Mutating a minibinder against a YCII-related domain

The target is a YCII-related domain-containing protein: MQFLILGKDGKDEKAAERRLAVREQHLKLGDEMEESGERWYGCVMLDEDGKMVGSMAVMDFPSVRELNTWLEKEPYVVGKVWETVEVFKCNVKRPWKFNRPQSFFEEREKFLKK

The starting design is an 87-residue minibinder: GKVVKEYIYKFDGTTITVKIFDDGMVKVIVDSPKAYTTYIFRKEGNENAVEDLEEYLESRNIFDEQELVDKIAEDGFRLIEMRFEYR

The two are predicted to dock like this:
Amino acid sequence: MQFLILGKDGKDEKAAERRLAVREQHLKLGDEMEESGERWYGCVMLDEDGKMVGSMAVMDFPSVRELNTWLEKEPYVVGKVWETVEVFKCNVKRPWKFNRPQSFFEEREKFLKK
Amino acid sequence: GKVVKEYIYKFDGTTITVKIFDDGMVKVIVDSPKAYTTYIFRKEGNENAVEDLEEYLESRNIFDEQELVDKIAEDGFRLIEMRFEYR
Repeated sequence: MQFLILGKDGKDEKAAERRLAVREQHLKLGDEMEESGERWYGCVMLDEDGKMVGSMAVMDFPSVRELNTWLEKEPYVVGKVWETVEVFKCNVKRPWKFNRPQSFFEEREKFLKK
Repeated sequence: GKVVKEYIYKFDGTTITVKIFDDGMVKVIVDSPKAYTTYIFRKEGNENAVEDLEEYLESRNIFDEQELVDKIAEDGFRLIEMRFEYR
């Protein structure tokens, strides 16, 4: 199942510090999930001055259980960088443009039997 | 759709509300001291999904958000939308 994720940073004076405090861990997890095929795309959201104010991601999880497992360990959730997270079920156009390893498809066969 | 059943559980400053709609939509609201979370699910393919969920909700206290959400998914509801906001 594909999901659109919108994480919006807090607007308090310490929001940027919270993002910096966990940014390395966030990028590491994001890179790992991209390699495993769960994270398809992402970008940082900017305000009119070019300041970082949020994140967008397109993610693929087999169920809400795996989505929540990710949110429980996502550094920007755990570190309260994203004050608000919105998740929308979506159908991504042209999914063949996103590289996914054979292991991704093999793992998904376990869920297809349900 | 309109709400046809509503279940409310309170524990440790947290309120969990489950709303079941006549069109097979289920909304879960978790209002805790630290966060406000909403889930929207829609029934898929399991004609007994609503009845099974109602029996579960009527037979016990709910005090575990993840366990509840897992049960709803196992009953054949698909997550459509989720929102999470820190206080």

The site has two main parts. A target strand running from Glu83 to Lys89 pairs with the binder's fifth strand through backbone hydrogen bonds. Beside it, a target helix presents Val64, Arg65 and Asn68 to the binder's second helix. All structures here are predicted, and every binding outcome is computed from them rather than measured.

Trial 1 puts glutamine in place of Leu79, a residue of the binder's fifth strand that rests against target Val64. For this variant, the predicted affinity declines from that of the starting design, which remains the running best. No reliable bound arrangement emerges, but a polar amide is probably a poor partner for valine's hydrocarbon side chain.

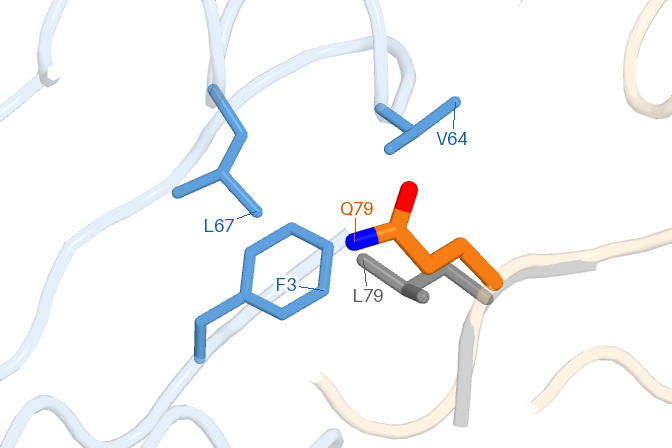
Glutamine (orange) in place of Leu79 (gray), laid onto the earlier pose, with target Phe3, Val64 and Leu67 in blue. These views use one predicted model apiece and draw its polar contacts as dashes; the discussion ignores those that don't recur across predictions.

Trial 2 puts glutamate in place of Val69, which meets target Val64 from the binder's second helix. With this mutation, the binder is predicted to hold the target less tightly. Its placement is uncertain; the likely cost is stripping water from a charged group beside a nonpolar surface.

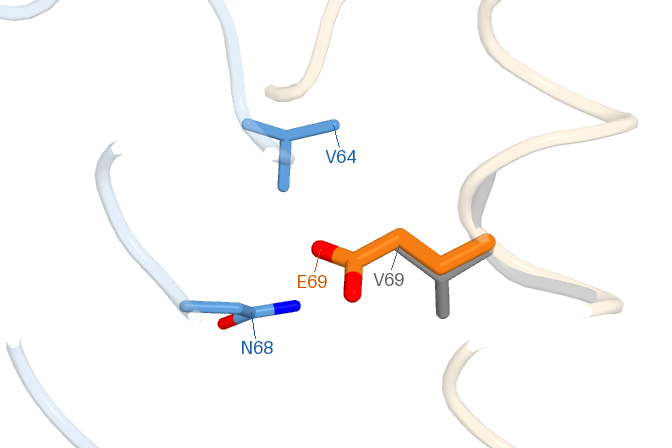
Glutamate in place of Val69, overlaid on the earlier pose near target Val64 and Asn68.

Trial 3 puts phenylalanine in place of Met82 on the fifth strand. The methionine touches target Leu71 and Val87 and pairs its backbone with the latter. The variant is a weaker predicted binder than the running best. There is no dependable pose to inspect, though a rigid ring may fit poorly where a flexible chain lay.

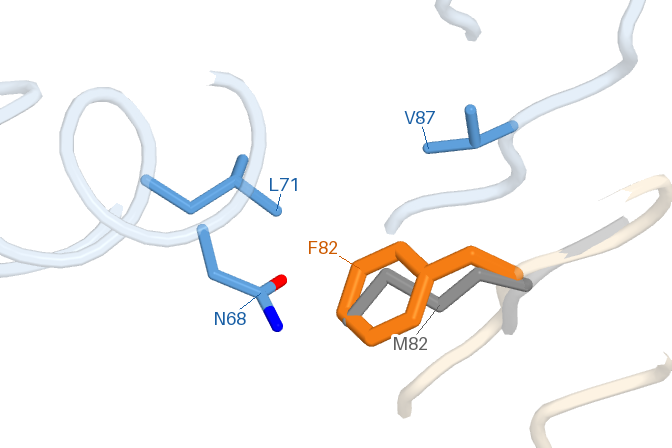
Phenylalanine in place of Met82, overlaid on the earlier pose near target Asn68, Leu71 and Val87.

Trial 4 puts aspartate in place of Leu79, the strand's contact with target Val64. Computed affinity decreases relative to the running best, and the complex is again poorly defined. Together with the glutamine result, this suggests that the position needs a nonpolar side chain.

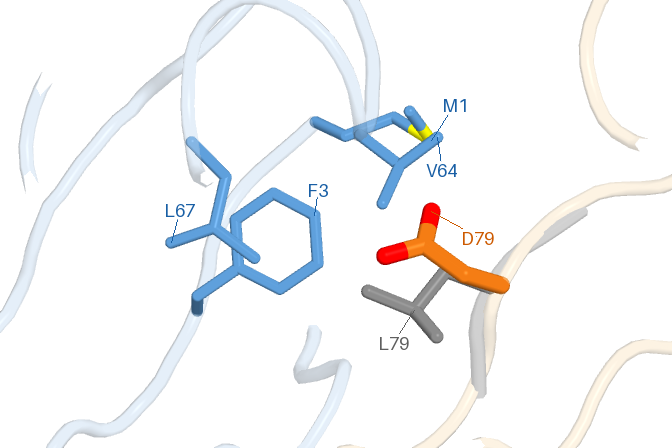
Aspartate in place of Leu79, overlaid on the earlier pose near target Phe3, Val64 and Leu67.

Trial 5 puts lysine in place of Glu74, a second-helix residue with no consistent target contact. Predicted binding is down against the running best. The variant has no trustworthy pose, and the contacts do not explain the loss.

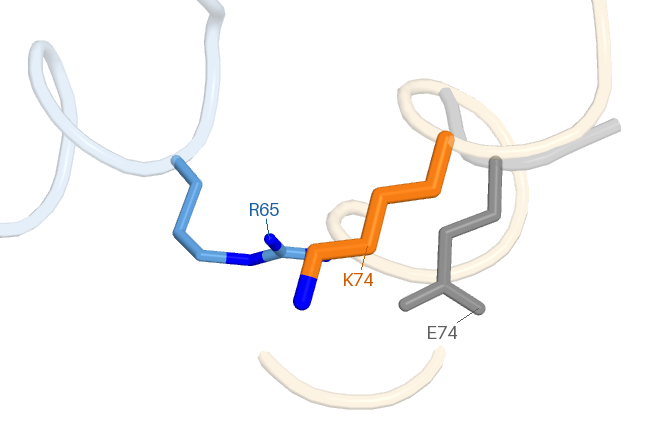
Lysine in place of Glu74, overlaid on the earlier pose with target Arg65.

Trial 6 combines valine in place of Leu79, tryptophan in place of Met82 and tyrosine in place of Glu85, all on the fifth strand. The leucine meets target Val64, the methionine meets target Leu71 and Val87, and the glutamate grazes target Glu83 and Thr84. For this variant, modelled affinity declines. Its docking is unresolved. Tryptophan may share phenylalanine's difficulty at position 82, but no mutation can be singled out.

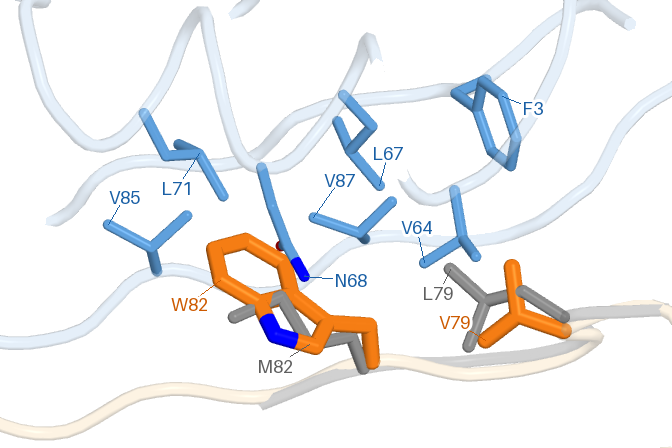
Tryptophan in place of Met82 and valine in place of Leu79, overlaid on the earlier pose near target Val64, Leu71 and Val87.

Trial 7 brings lysine in place of Gln66, asparagine in place of Met82 and lysine in place of Arg83. The helix's Gln66 hydrogen-bonds to target Asn68, Met82 lies against target Leu71 and Val87, and Arg83 forms a salt bridge with target Glu86. With these mutations, the binder is expected to bind less tightly. No clear pose results, and disturbing any of those interactions could be responsible.

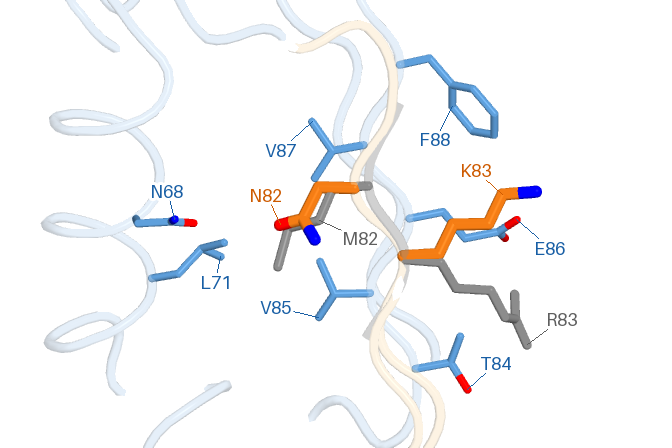
Asparagine in place of Met82 and lysine in place of Arg83, overlaid on the earlier pose near target Leu71, Glu86 and Val87.

Trial 8 puts isoleucine in place of Phe84, a fifth-strand residue that leans on target Val85 and pairs with its backbone. The variant is a far stronger predicted binder than the running best, and replaces it. Isoleucine keeps both interactions. Nearby, binder Tyr86 gains contact with target Val85 and leaves target Lys80, while binder Met82 parts from target Leu71. These shifts hardly explain so large a gain. Isoleucine branches at its beta carbon, a shape that favors strands, so it may steady the pairing or fit the valine more neatly.

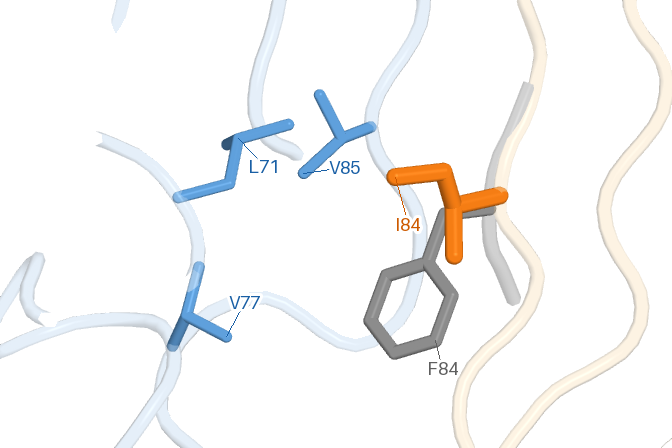
Isoleucine in place of Phe84, with target Leu71, Val77 and Val85.

Trial 9 puts valine in place of Tyr86, which touches target Val77 and Val85 from the end of the fifth strand and pairs with the backbone of target Glu83. Predicted affinity decreases relative to the running best. Valine keeps the pairing and touches target Glu83, but loses both target valines. Elsewhere, binder Met82 regains target Leu71, binder Arg87 gains a backbone hydrogen bond to target Lys80, and binder Glu85 leaves target Thr84. Reach apparently matters more here than beta branching.

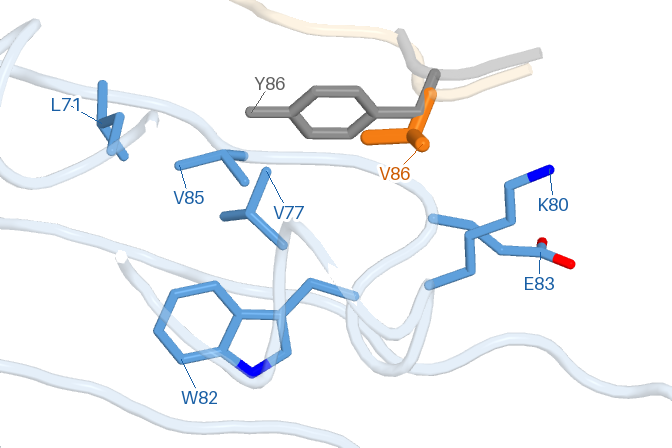
Valine in place of Tyr86, with target Val77, Glu83 and Val85.

Trial 10 puts glutamate in place of Arg78, whose positive charge on the fifth strand sits close to that of target Lys89. Computed binding is up, and this variant becomes the running best. Glu78 lies against the lysine and forms a salt bridge with it, although binder Glu85 loses touch with target Thr84. Turning repulsion into attraction is the likely benefit.

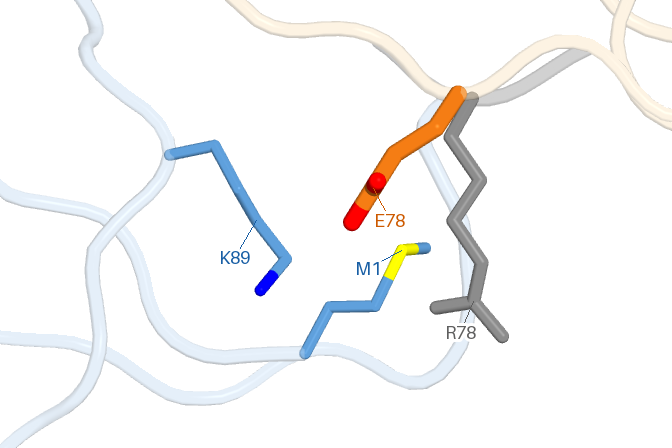
Glutamate in place of Arg78, with target Met1 and Lys89.

Trial 11 combines leucine in place of Val69, glutamate in place of Ala73 and aspartate in place of Glu85. On the second helix, Val69 touches target Val64 and Ala73 has no regular partner; Glu85 only brushes target Glu83 and Thr84. For this variant, predicted affinity improves, and all three mutations are carried forward. Glu73 reaches target Ser63 and Val64, hydrogen-bonding to the valine's backbone. Asp85 hydrogen-bonds to target Thr84, while Leu69 just grazes target Val64 and Asn68. Binder Tyr39 and Phe41 also settle against target Val64, and binder Glu78 against target Met1. The added hydrogen bonds and packing plausibly help, but each mutation's share is unknown.

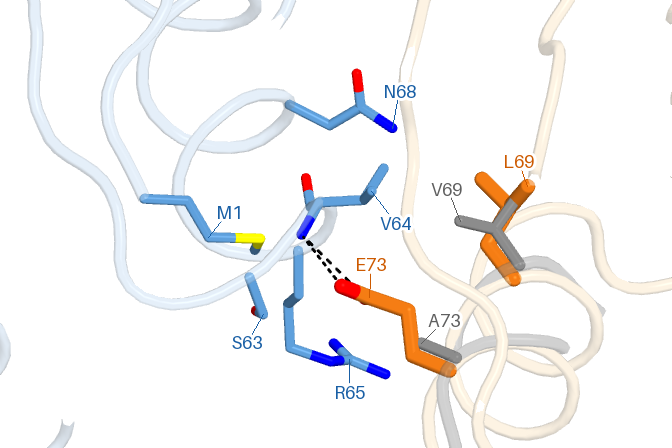
Glutamate in place of Ala73 and leucine in place of Val69, with target Ser63, Val64 and Asn68.

Trial 12 puts proline in place of Arg83, which touches target Thr84 and bridges to target Glu86. With proline, the binder is predicted to bind far less tightly. No convincing complex forms in the model. Besides removing the charge, proline lacks a backbone amide hydrogen and restricts the chain's shape, so it probably distorts the pairing strand.

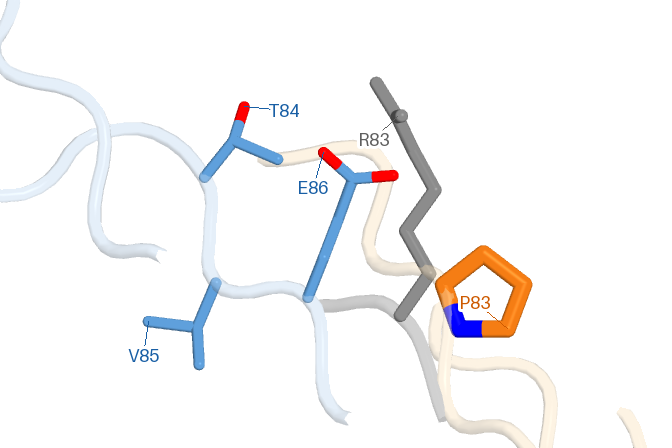
Proline in place of Arg83, overlaid on the earlier pose near target Thr84, Val85 and Glu86.

Trial 13 brings lysine in place of Tyr36, alanine in place of Asp70 and glutamine in place of Arg83. Tyr36, on the fourth strand, has no lasting target contact, whereas the helix's Asp70 and the strand's Arg83 form salt bridges with target Arg65 and Glu86, respectively. The variant is a weaker predicted binder than the running best. Ala70 and Gln83 still touch those partners without pairing charges, Lys36 stays unengaged, and binder Asp85 loses its hydrogen bond. The missing salt bridges are a plausible cause, though neither is tested alone.

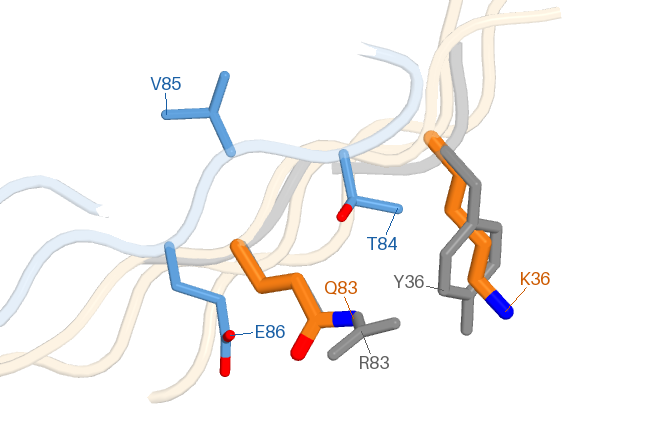
Glutamine in place of Arg83 and lysine in place of Tyr36, with target Thr84, Val85 and Glu86.

Trial 14 puts glutamine in place of Phe41, which presses on target Val64 from the fourth strand. Computed affinity decreases sharply relative to the running best. Gln41 finds no stable partner on the target. Binder Tyr39 loses target Val64 and Asn68, and binder Glu73 loses target Ser63. Instead, binder Tyr7 and Tyr9 meet target Val64, with Tyr7 also bonding to target Asn68. This rearrangement suggests that the phenylalanine helps seat the binder on the target helix.

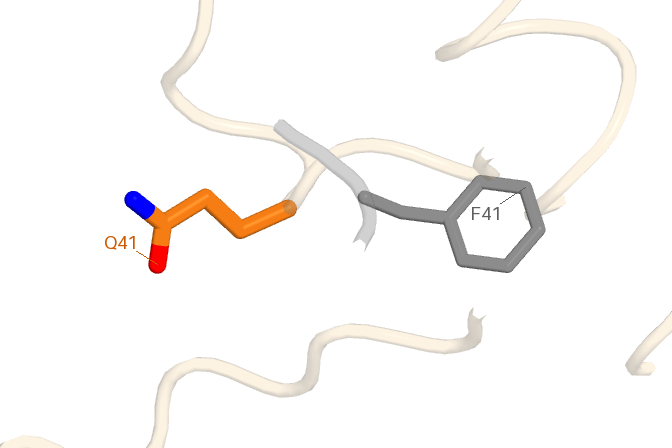
Glutamine in place of Phe41, with the old binder laid onto the new pose and no target residue close enough to draw.

Trial 15 puts asparagine in place of Arg60, a loop residue with no persistent target contact. Predicted binding is about flat, and the running best stays as it is. Asparagine does not engage the target either, which probably explains the indifference.

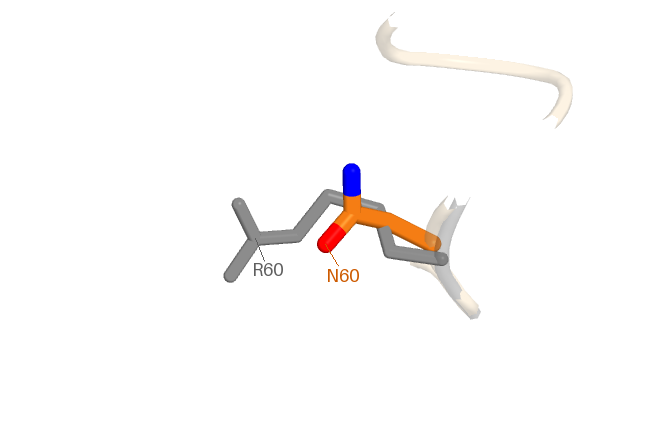
Asparagine in place of Arg60, with no target residue near enough to show.

Trial 16 puts glutamate in place of Met82, which rests on target Val87 and pairs with its backbone. For this variant, predicted affinity declines steeply. The binder cannot be placed reliably, but a carboxylate is presumably costly against this nonpolar patch. Since phenylalanine also fares worse than methionine, both shape and hydrophobicity seem to count.

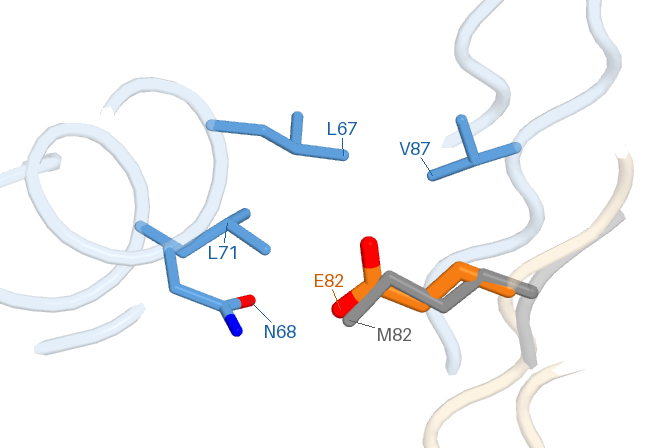
Glutamate in place of Met82, overlaid on the earlier pose near target Leu67, Leu71 and Val87.

Trial 17 combines leucine in place of Tyr39, tyrosine in place of Gln66 and histidine in place of Met82. The old residues touch target Val64, Arg65 and Val87, respectively, and the first two hydrogen-bond to target Asn68. With these mutations, the binder is expected to bind far less tightly. Tyr66 hydrogen-bonds to target Glu72 and the backbone of target Asn68, and His82 bonds to that asparagine while keeping target Val87. However, Leu39 scarcely reaches target Val64, binder Phe41 leaves it, binder Glu78 leaves target Met1, and binder Ile80 loses its backbone bond to target Lys89. The new polar contacts apparently cannot repay the lost packing and pairing, though no single mutation can be blamed.

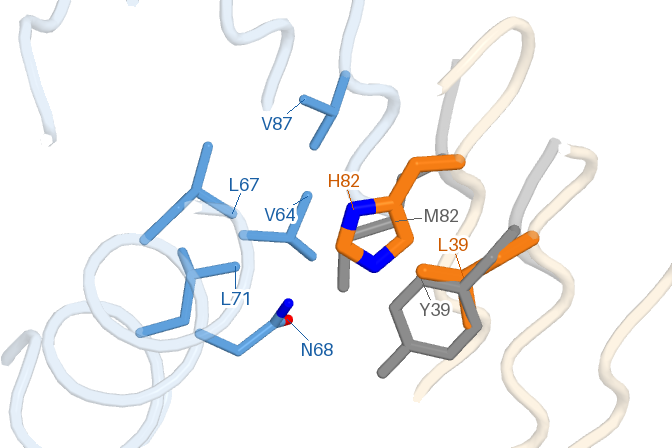
Histidine in place of Met82 and leucine in place of Tyr39, with target Val64, Asn68 and Val87.

Trial 18 puts threonine in place of Met25, a third-strand residue without a regular target partner. The variant is essentially no different from the running best in predicted binding, and is not kept. Threonine also makes no consistent contact, so the position appears to lie outside the interface.

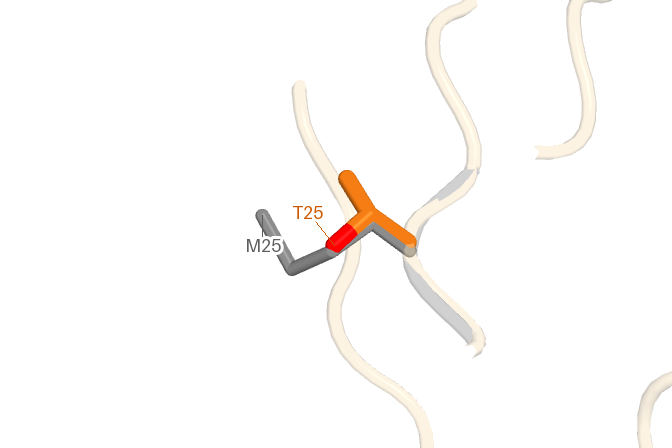
Threonine in place of Met25, with no target residue within drawing range.

The best design overall comes from trial 11: GKVVKEYIYKFDGTTITVKIFDDGMVKVIVDSPKAYTTYIFRKEGNENAVEDLEEYLESRNIFDEQELLDKIEEDGFELIEMRIDYR

It carries leucine in place of Val69, glutamate in place of both Ala73 and Arg78, isoleucine in place of Phe84 and aspartate in place of Glu85. Its interface is modelled with confidence, and its predicted binding is far better than that of the start.

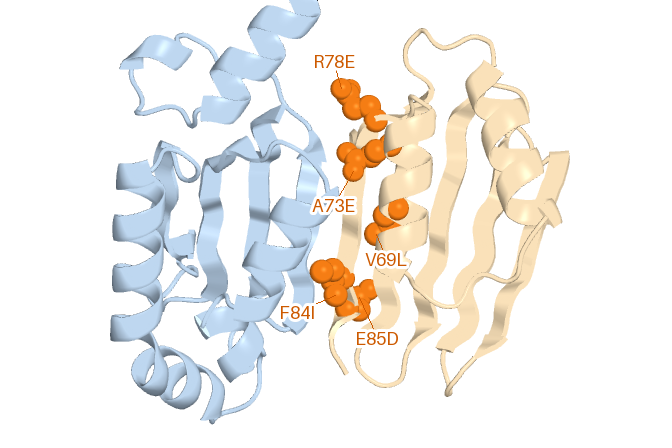
The whole final complex, with the target pale blue, the binder pale orange and the side chains that differ from the start as orange spheres.

The predictions favor a binder whose fifth strand pairs without interruption, with positions 80, 82, 84 and 86 bonding to the backbones of target Lys89, Val87, Val85 and Glu83. Along that strand, they prefer nonpolar leucine at 79, flexible methionine at 82, beta-branched isoleucine at 84 and long-reaching tyrosine at 86. Target Val64 is best covered by hydrophobic side chains, including binder Leu79, Phe41 and probably Tyr39.

Around this core, the predictions favor complementary charges, most clearly binder Glu78 opposite target Lys89. With less direct evidence, they support binder Asp70 opposite target Arg65, binder Arg83 opposite target Glu86, and hydrogen bonds from binder Gln66, Glu73 and Asp85. They argue against polar replacements at binder positions 41, 69, 79 and 82, rings at 82, lysine at 74 and proline within the pairing strand.